The target is the ubiquinone/menaquinone biosynthesis C-methyltransferase UbiE.

Target sequence: MVDIAPGAVPSPNIWNSPQVYEIENRAVDPDGAIEAALRRLRPWAGATVLDLGCGTGFHLPMFAREAARVVGVEPHARLAAAARARVRDLPNVTVRVGTAQALPLPDASVDVVHARWAYFFGPGCEPGLAELDRVVRRGGAVFVIDNDATRSTFGGWFRRGLPSYDPAAVERFWTRRGYQREPLMIRWVFGSRADLAAVLKIEFPAALAETFLREHDGLEVDYAINIWWRAR

Starting binder: GMFSHAYVGDEIGREFLKLVADKWIEIYEENKDNEDIKEYAKLQIKILFDYAKKSKDTSKEMKKIKKSFSDYRKKNLE

Backbone model:
């Protein structure tokens, strides 16, 4: 378990509970609103796509159906191995171990970058942003999908876990760097209360996870996000 | 999710850094009998404490976090 790329900081959800994180990935956005928004903003048919922080490769097949080439980059070697196993039969997909600040890719080698809840993008991530500028071709785009905790049920939970959340600072960070915001309301939709409970436990401190489970009826959680994006 | 991010910065991150570190501490303390998980969690805690140590954030809140991390490390990880 000490087989991560230099400079990576692993989150405590996927690296220790990949099976539960798989449940979460299946629960997120079953209507495909993120995919539809990404396709509207910059289609990837015939393109080269980078999935940055690809984890166990959950999203790689979605891109592979239309892209000429998909590259997943994941700092955790064990997760990268799981991603390779997932995409074994997809000849246009490669998975590499690497970090955002030192991408194992040549200059101007990708058309679309997709980073979905992969790394914390904020103060201190500038070397990673510089790497995205380096690898993206002219006419390409970068997409960073992250929480919008200003609204939704999930957003309320997020703010109770992180009272210092400052959406104005987040917006200033991205807009200063030329990114635009595409807001979107998605949902978590679970098959059972046990699945919801398991996902809450990996995504929140234990006491808050227990509280949110008790307070929330049903299997659906509305969930606001932002797609921060920039064309090159 | 909330813990879907990896921390890399100071401004928005001191409270988030603490949340992530506290979660790794929970994992460490709850998995004492699983050597692989225990040692992995211990490594992550040390990495996060080192990030806090290098932080340019001079607030009272960050100083309290640094003190708490230093105390935890001395008692539990050394």
């Amino acid at each position: 378990m000490v087989d991560i790329a230099p400079g990576a900081v692993p989150s405590p959800n996927i690296w220790n509970s990949p099976q539960v994180y798989e449940i979460e990935n299946r629960a997120v956005d079953p209507d495909g609103a993120i995919e539809a928004a990404l396709r509207r903003l910059r289609p990837w048919a015939g393109a080269t796509v980078l999935d940055l922080g690809c984890g166990t490769g959950f999203h790689l097949p979605m891109f592979a159906r239309e892209a000429a080439r998909v590259v997943g980059v994941e700092p955790h070697a064990r997760l990268a191995a799981a991603a390779r196993a997932r995409v074994r039969d997809l000849p246009n997909v490669t998975v590499r171990v690497g970090t955002a600040q030192a991408l194992p890719l040549p200059d101007a080698s990708v058309d679309v970058v997709h980073a979905r809840w992969a790394y914390f993008f904020g103060p201190g991530c500038e070397p990673g942003l510089a790497e995205l500028d380096r690898v993206v071709r002219r006419g390409g785009a970068v997409f960073v999908i992250d929480n919008d905790a200003t609204r939704s049920t999930f957003g309320g939970w997020f703010r109770r876990g992180l009272p210092s959340y400052d959406p104005a600072a987040v917006e200033r960070f991205w807009t200063r760097r030329g990114y635009q915001r595409e807001p979107l309301m998605i949902r978590w939709v679970f098959g059972s209360r046990a699945d919801l409970a398991a996902v809450l436990k990996i995504e929140f401190p234990a006491a808050l996870a227990e509280t949110f489970l008790r307070e929330h009826d049903g299997l659906e959680v509305d969930y606001a996000i932002n797609i921060w994006w920039r064309a090159r | 999710g909330m813990f879907s991010h990896a921390y890399v910065g100071d401004e928005i991150g001191r409270e988030f850094l603490k949340l992530v570190a506290d979660k790794w501490i929970e994992i460490y303390e709850e998995n004492k009998d699983n050597e692989d998980i225990k040692e992995y969690a211990k490594l992550q805690i040390k990495i996060l404490f080192d990030y806090a140590k290098k932080s340019k954030d001079t607030s009272k809140e960050m100083k309290k976090i640094k003190k708490s991390f230093s105390d935890y490390r001395k008692k539990n990880l050394e």

All structures and binding effects described here are computed, not measured.

## Variant 1

S4N/G9M/L19N comes out far behind the starting design in the prediction. Originally, binder S4 hydrogen-bonds to target N13 and E203, and binder L19 rests against target L162. Polar asparagine probably suits that leucine poorly, but the variant cannot be placed reliably, so the cause is uncertain.

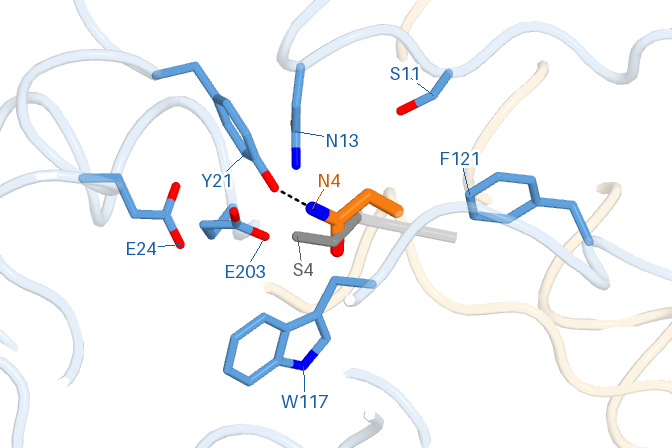
S4N, with the old side chain gray, the new one orange and target residues, including N13, W117 and E203, blue. Here and below, any dashes link polar atoms that lie close in one sampled model; the description keeps to bonds found in a majority of the models.

## Variant 2

With M2H/S4W/Y7M/I12Y, the modelled interface deteriorates. Binder M2 had nestled among target F158, G161, L162 and F204, a nonpolar patch likely to prefer methionine to histidine. Tryptophan may also crowd binder position 4, though no dependable pose emerges to check either idea.

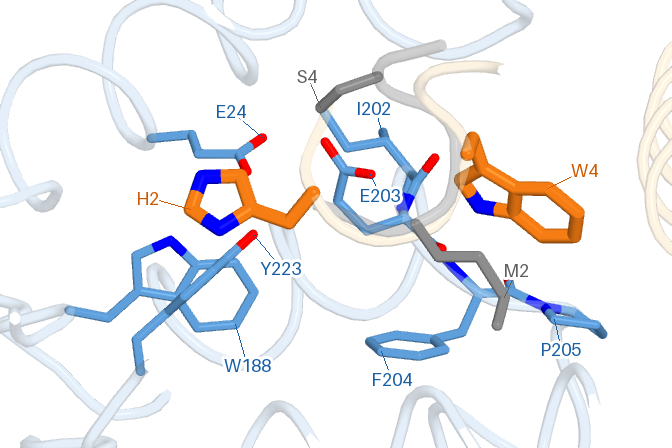
M2H and S4W laid onto the earlier pose, near target E203, F204 and Y223.

## Variant 3

G1I/F3K/I12V/Q44V also falls behind the start, with no trustworthy binding geometry. Binder F3 had packed against target P12, N13 and E203 through P205. Trading its ring for a flexible, charged chain plausibly costs that packing, although the other mutations may contribute.

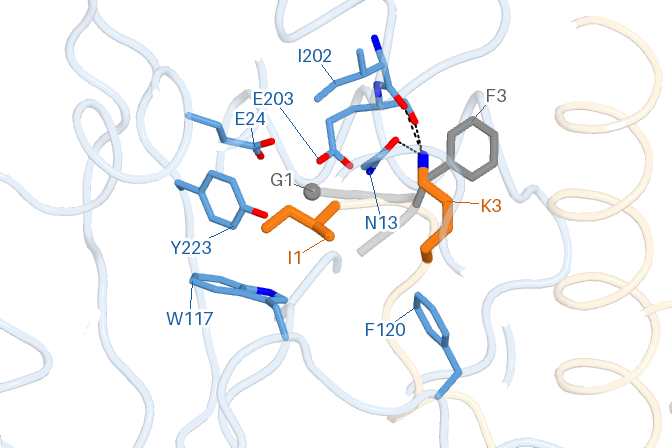
F3K and G1I with target N13, W117, E203 and Y223.

## Variant 4

The prediction puts E15N/K23D/D36L/Y40L far behind, so the start remains the running best. In the binder's first helix, K23 had donated hydrogen bonds to the backbone of target K201 and F204, which aspartate cannot do. Binder Y40 had bonded to target H76. The new contacts are too uncertain to read.

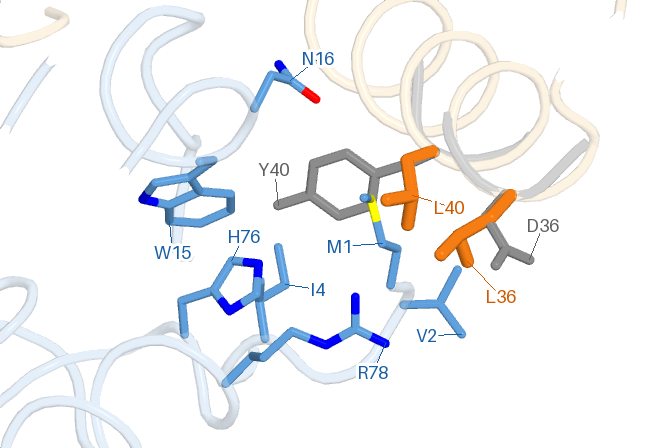
Y40L and D36L laid onto the earlier pose, near target V2, W15 and H76.

## Variant 5

H5N/E11D/G13P/Q44S comes out far ahead in the prediction and becomes the running best. Binder position 5 trades a hydrogen bond with target D146 for one with target S11. Binder P13 packs against target F120, where glycine had no steady contact, while binder D11 only grazes the surface.

Binder S44 still meets target P10, now joined by binder I47, perhaps because serine lets the second helix settle closer. Binder S4 loses its side-chain hydrogen bonds, suggesting they are dispensable. No single mutation can take the credit.

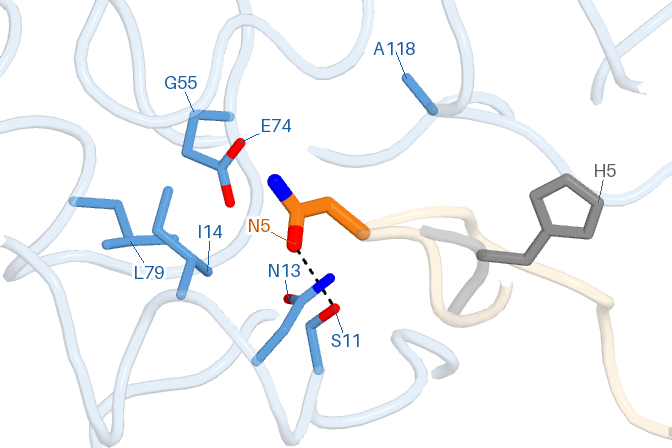
H5N, with the old binder laid onto the new pose, near target S11, E74 and A118.

## Variant 6

M2I/E15D/V20I/Y51R trails the running best in the prediction. The first three mutations largely preserve their contacts. Binder Y51, however, had lain across target G7, A8 and V9, whereas arginine offers only a hydrogen bond to the G7 backbone. Lost aromatic packing is a likely cost.

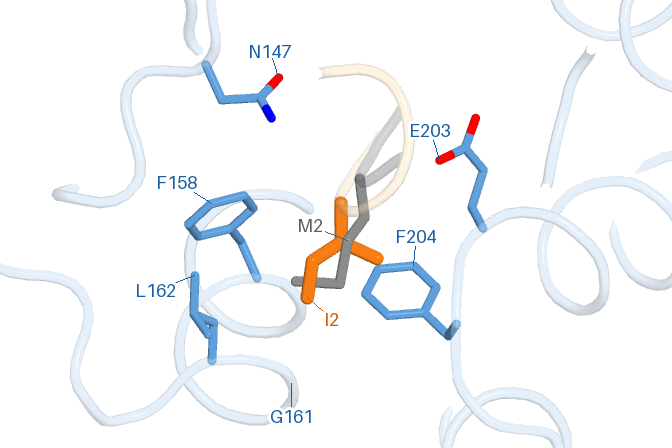
M2I among target F158, G161, E203 and F204.

## Variant 7

The modelled interface deteriorates sharply with D11K/I12V/F16A/K23R. Binder R23 still reaches target P12 and K201 but loses lysine's packing and hydrogen bond with target F204, so positive charge alone may not suffice. Binder A16 makes no steady contact, and binder P13, L19 and V20 each lose packing.

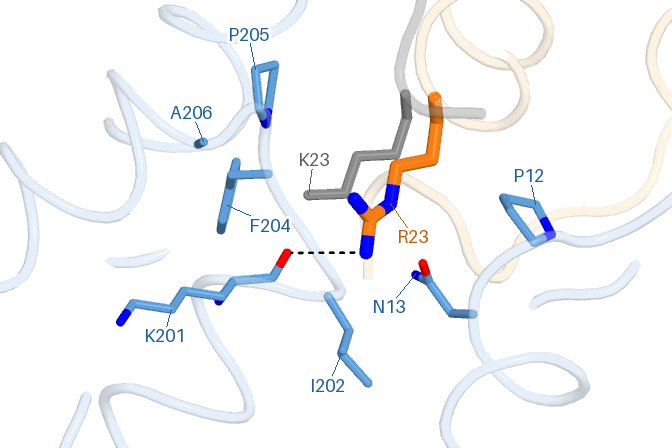
K23R beside target P12, K201 and F204.

## Variant 8

S4P/V8T/I37K/Y40L improves the modelled interface, and all four mutations carry forward. Binder P4 packs against target F120, which serine only brushed, and may stiffen the loop. Binder T8 moves from target V9 and F120 to Q101 and P127. Binder K37 hydrogen-bonds to the side chain and backbone of target N16, something isoleucine's side chain cannot do.

Binder L40 keeps target V2 but gives up W15. Y40L also appeared in variant 4, so a losing combination need not rule out its members.

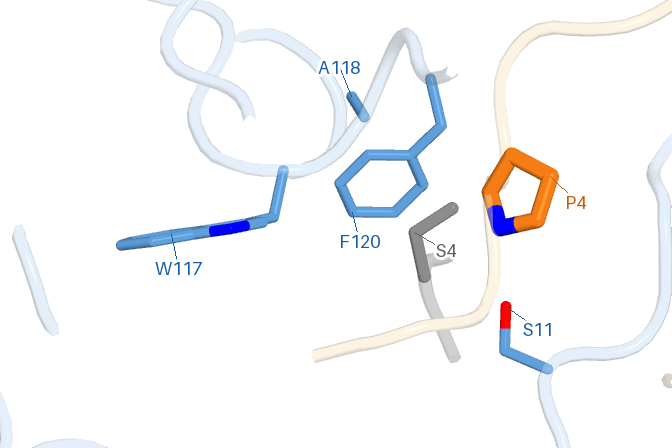
S4P with target S11, W117, A118 and F120.

## Variant 9

Y7F/I12E/L40I/Y51F comes out behind the new running best in the prediction. Removing the hydroxyls of binder Y7 and Y51 goes with lost hydrogen bonds to the backbone of target F120 and A8, respectively. Charged binder E12 abandons isoleucine's contact with nonpolar target V9. The pose also shifts, blurring individual effects.

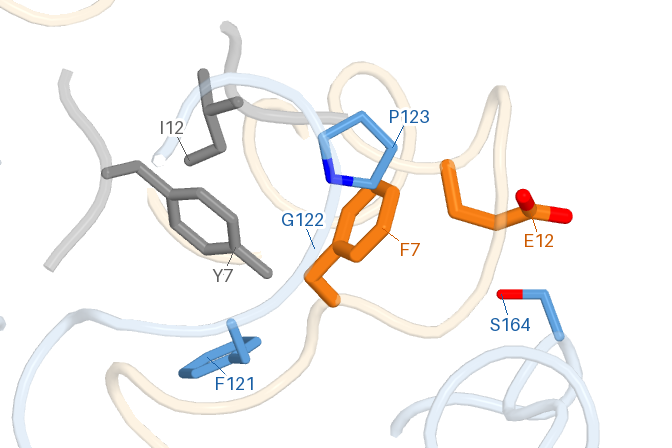
Y7F and I12E, with the old binder laid onto the new pose, near target F121, G122 and S164.

## Variant 10

With G1Y/N5T/D11V/K23F, the modelled interface deteriorates. Binder Y1 gains packing against target Y21 and W117, among others, but binder T5 loses hydrogen bonds to target S11 and A118. Binder F23 packs broadly yet cannot make lysine's bonds to the target backbone. The added bulk apparently fails to repay those polar losses.

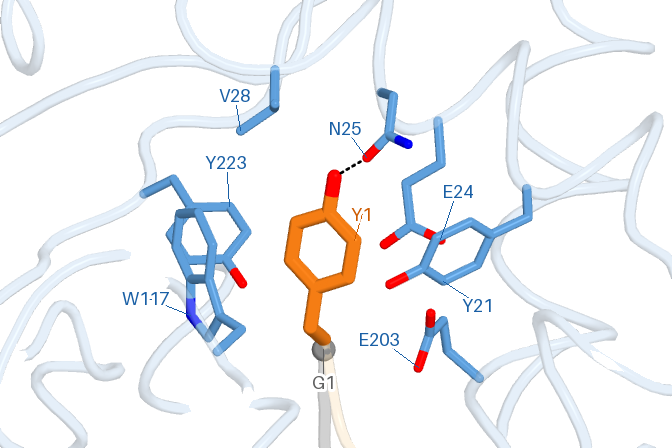
G1Y among target Y21, E24, N25, V28 and W117.

## Variant 11

A6E/K37H/L48M lands far behind in the prediction. Binder E6 gains packing against target P75 and A118 but sits close to target E74, where like charges probably repel. Binder H37 loses lysine's hydrogen bonds to target N16, another plausible cost. Binder M48 touches target P10 as leucine did.

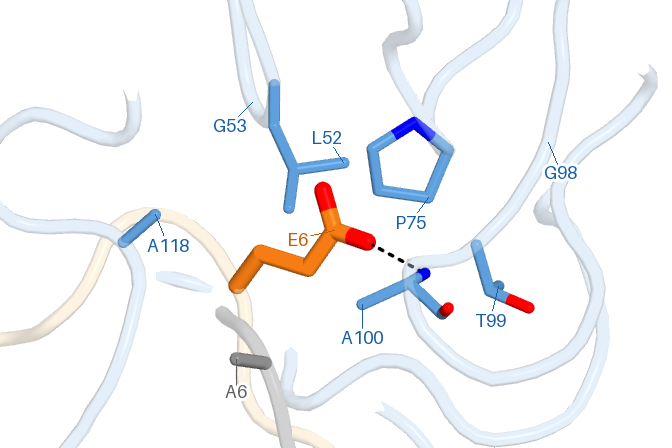
A6E near target P75, A100 and A118.

## Variant 12

For K23Y/I27S/D36W/K37T, the modelled interface deteriorates greatly, and no reliable pose remains. The variant removes the binder lysines that bonded to target K201, F204 and N16, along with binder I27, which lay against target P12 and N16. Losing these anchors together may explain the result.

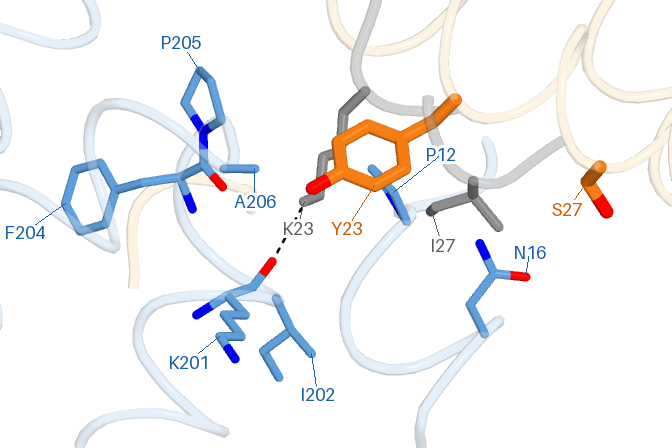
K23Y and I27S with target P12, N16, K201 and F204.

## Variant 13

A6N/E26V/S44L/L48R finishes far behind in the prediction. Binder S44 and L48 had both touched target P10, and binder E26 had bonded to the backbone of target A206. Extra bulk and charge around that proline may be unwelcome, but the variant's placement is too doubtful to tell.

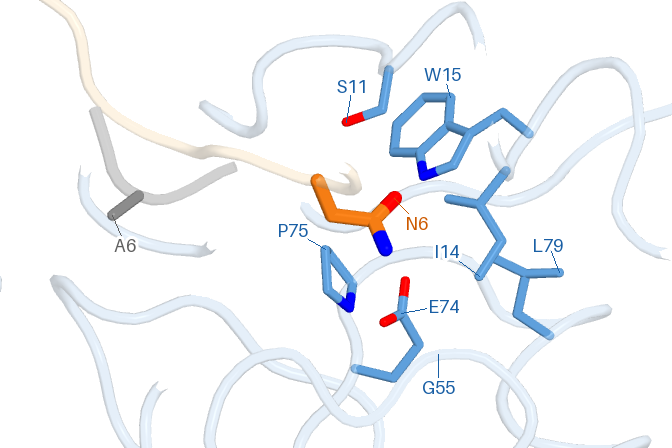
A6N laid onto the earlier pose, near target S11, E74 and P75.

## Variant 14

G1P/Y7M/D10G comes out ahead in the prediction and becomes the running best. Binder P1 keeps the backbone hydrogen bond to target N147, loses that to Y223, and packs against target Y21, W117 and Y223. Proline rings often sit well against aromatics.

Binder G10 gains a backbone hydrogen bond with target G124, perhaps through glycine's flexibility. Binder M7 retains packing against target V9 and F120 without tyrosine's hydrogen bond, suggesting that this bond is not essential.

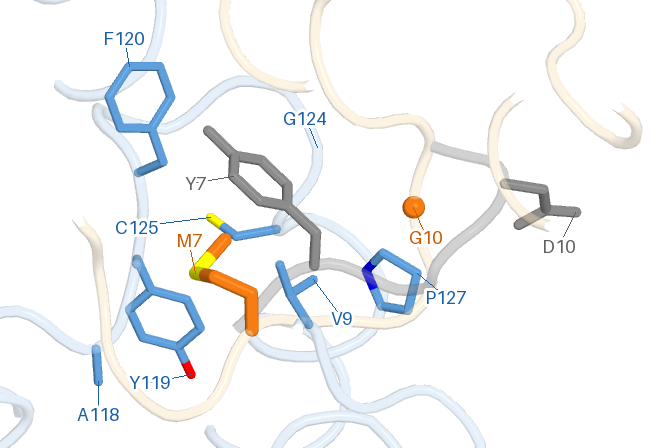
Y7M and D10G with target V9, F120 and G124.

## Variant 15

V20M/K23H/K37I falls behind in the prediction. Binder M20 extends its packing to target V9 and F120, but binder H23 exchanges lysine's bonds to the backbone of target K201 and F204 for one to I202. Binder I37 loses the bonds to target N16. Again, the polar losses seem to outweigh the added packing.

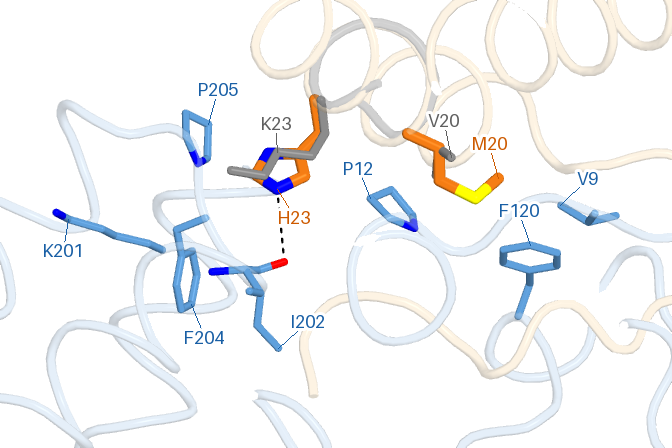
K23H and V20M near target V9, P12, F120, I202 and F204.

## What the predictions favor

Variant 14 is the overall best, far ahead of the start, with a confidently predicted interface. It carries G1P/S4P/H5N/Y7M/V8T/D10G/E11D/G13P/I37K/Y40L/Q44S.

Final binder: PMFPNAMTGGDIPREFLKLVADKWIEIYEENKDNEDKKELAKLSIKILFDYAKKSKDTSKEMKKIKKSFSDYRKKNLE

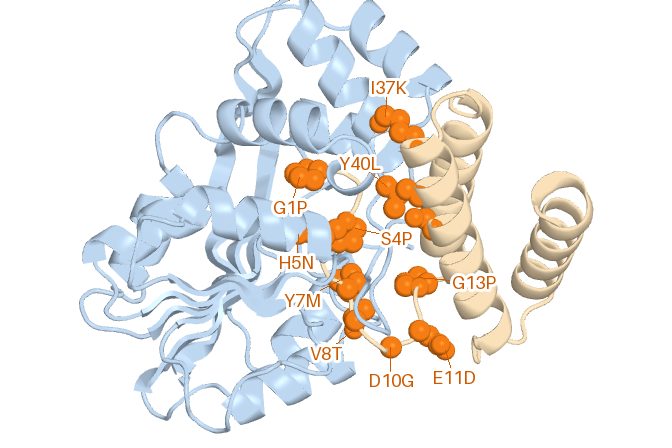
The final complex, with the target pale blue, the binder pale orange and side chains that differ from the start as orange spheres.

Because mutations always came in groups, these preferences are inferences. In the binder's opening loop, the predictions favor proline at 1 and 4 against target aromatics, hydrophobic M2 by target F158 and F204, and aromatic F3 by target P12. Binder N5 supplies hydrogen bonds, in the final model to target G53, E74 and W117, while binder G10 pairs with the backbone of target G124.

On the helices, they favor binder K23 as a donor to the backbone of target K201 and F204, and binder K37 as a donor to target N16. Binder V20, W24, I27, I47, L48 and Y51 cover the target's G7–N16 stretch with nonpolar and aromatic surface, alongside small S44.

The predictions disfavor acidic side chains near target E74, charges in place of the binder's packing residues, and extra bulk bought at the expense of the lysines' hydrogen bonds. Every variant that replaces binder K23 comes out behind.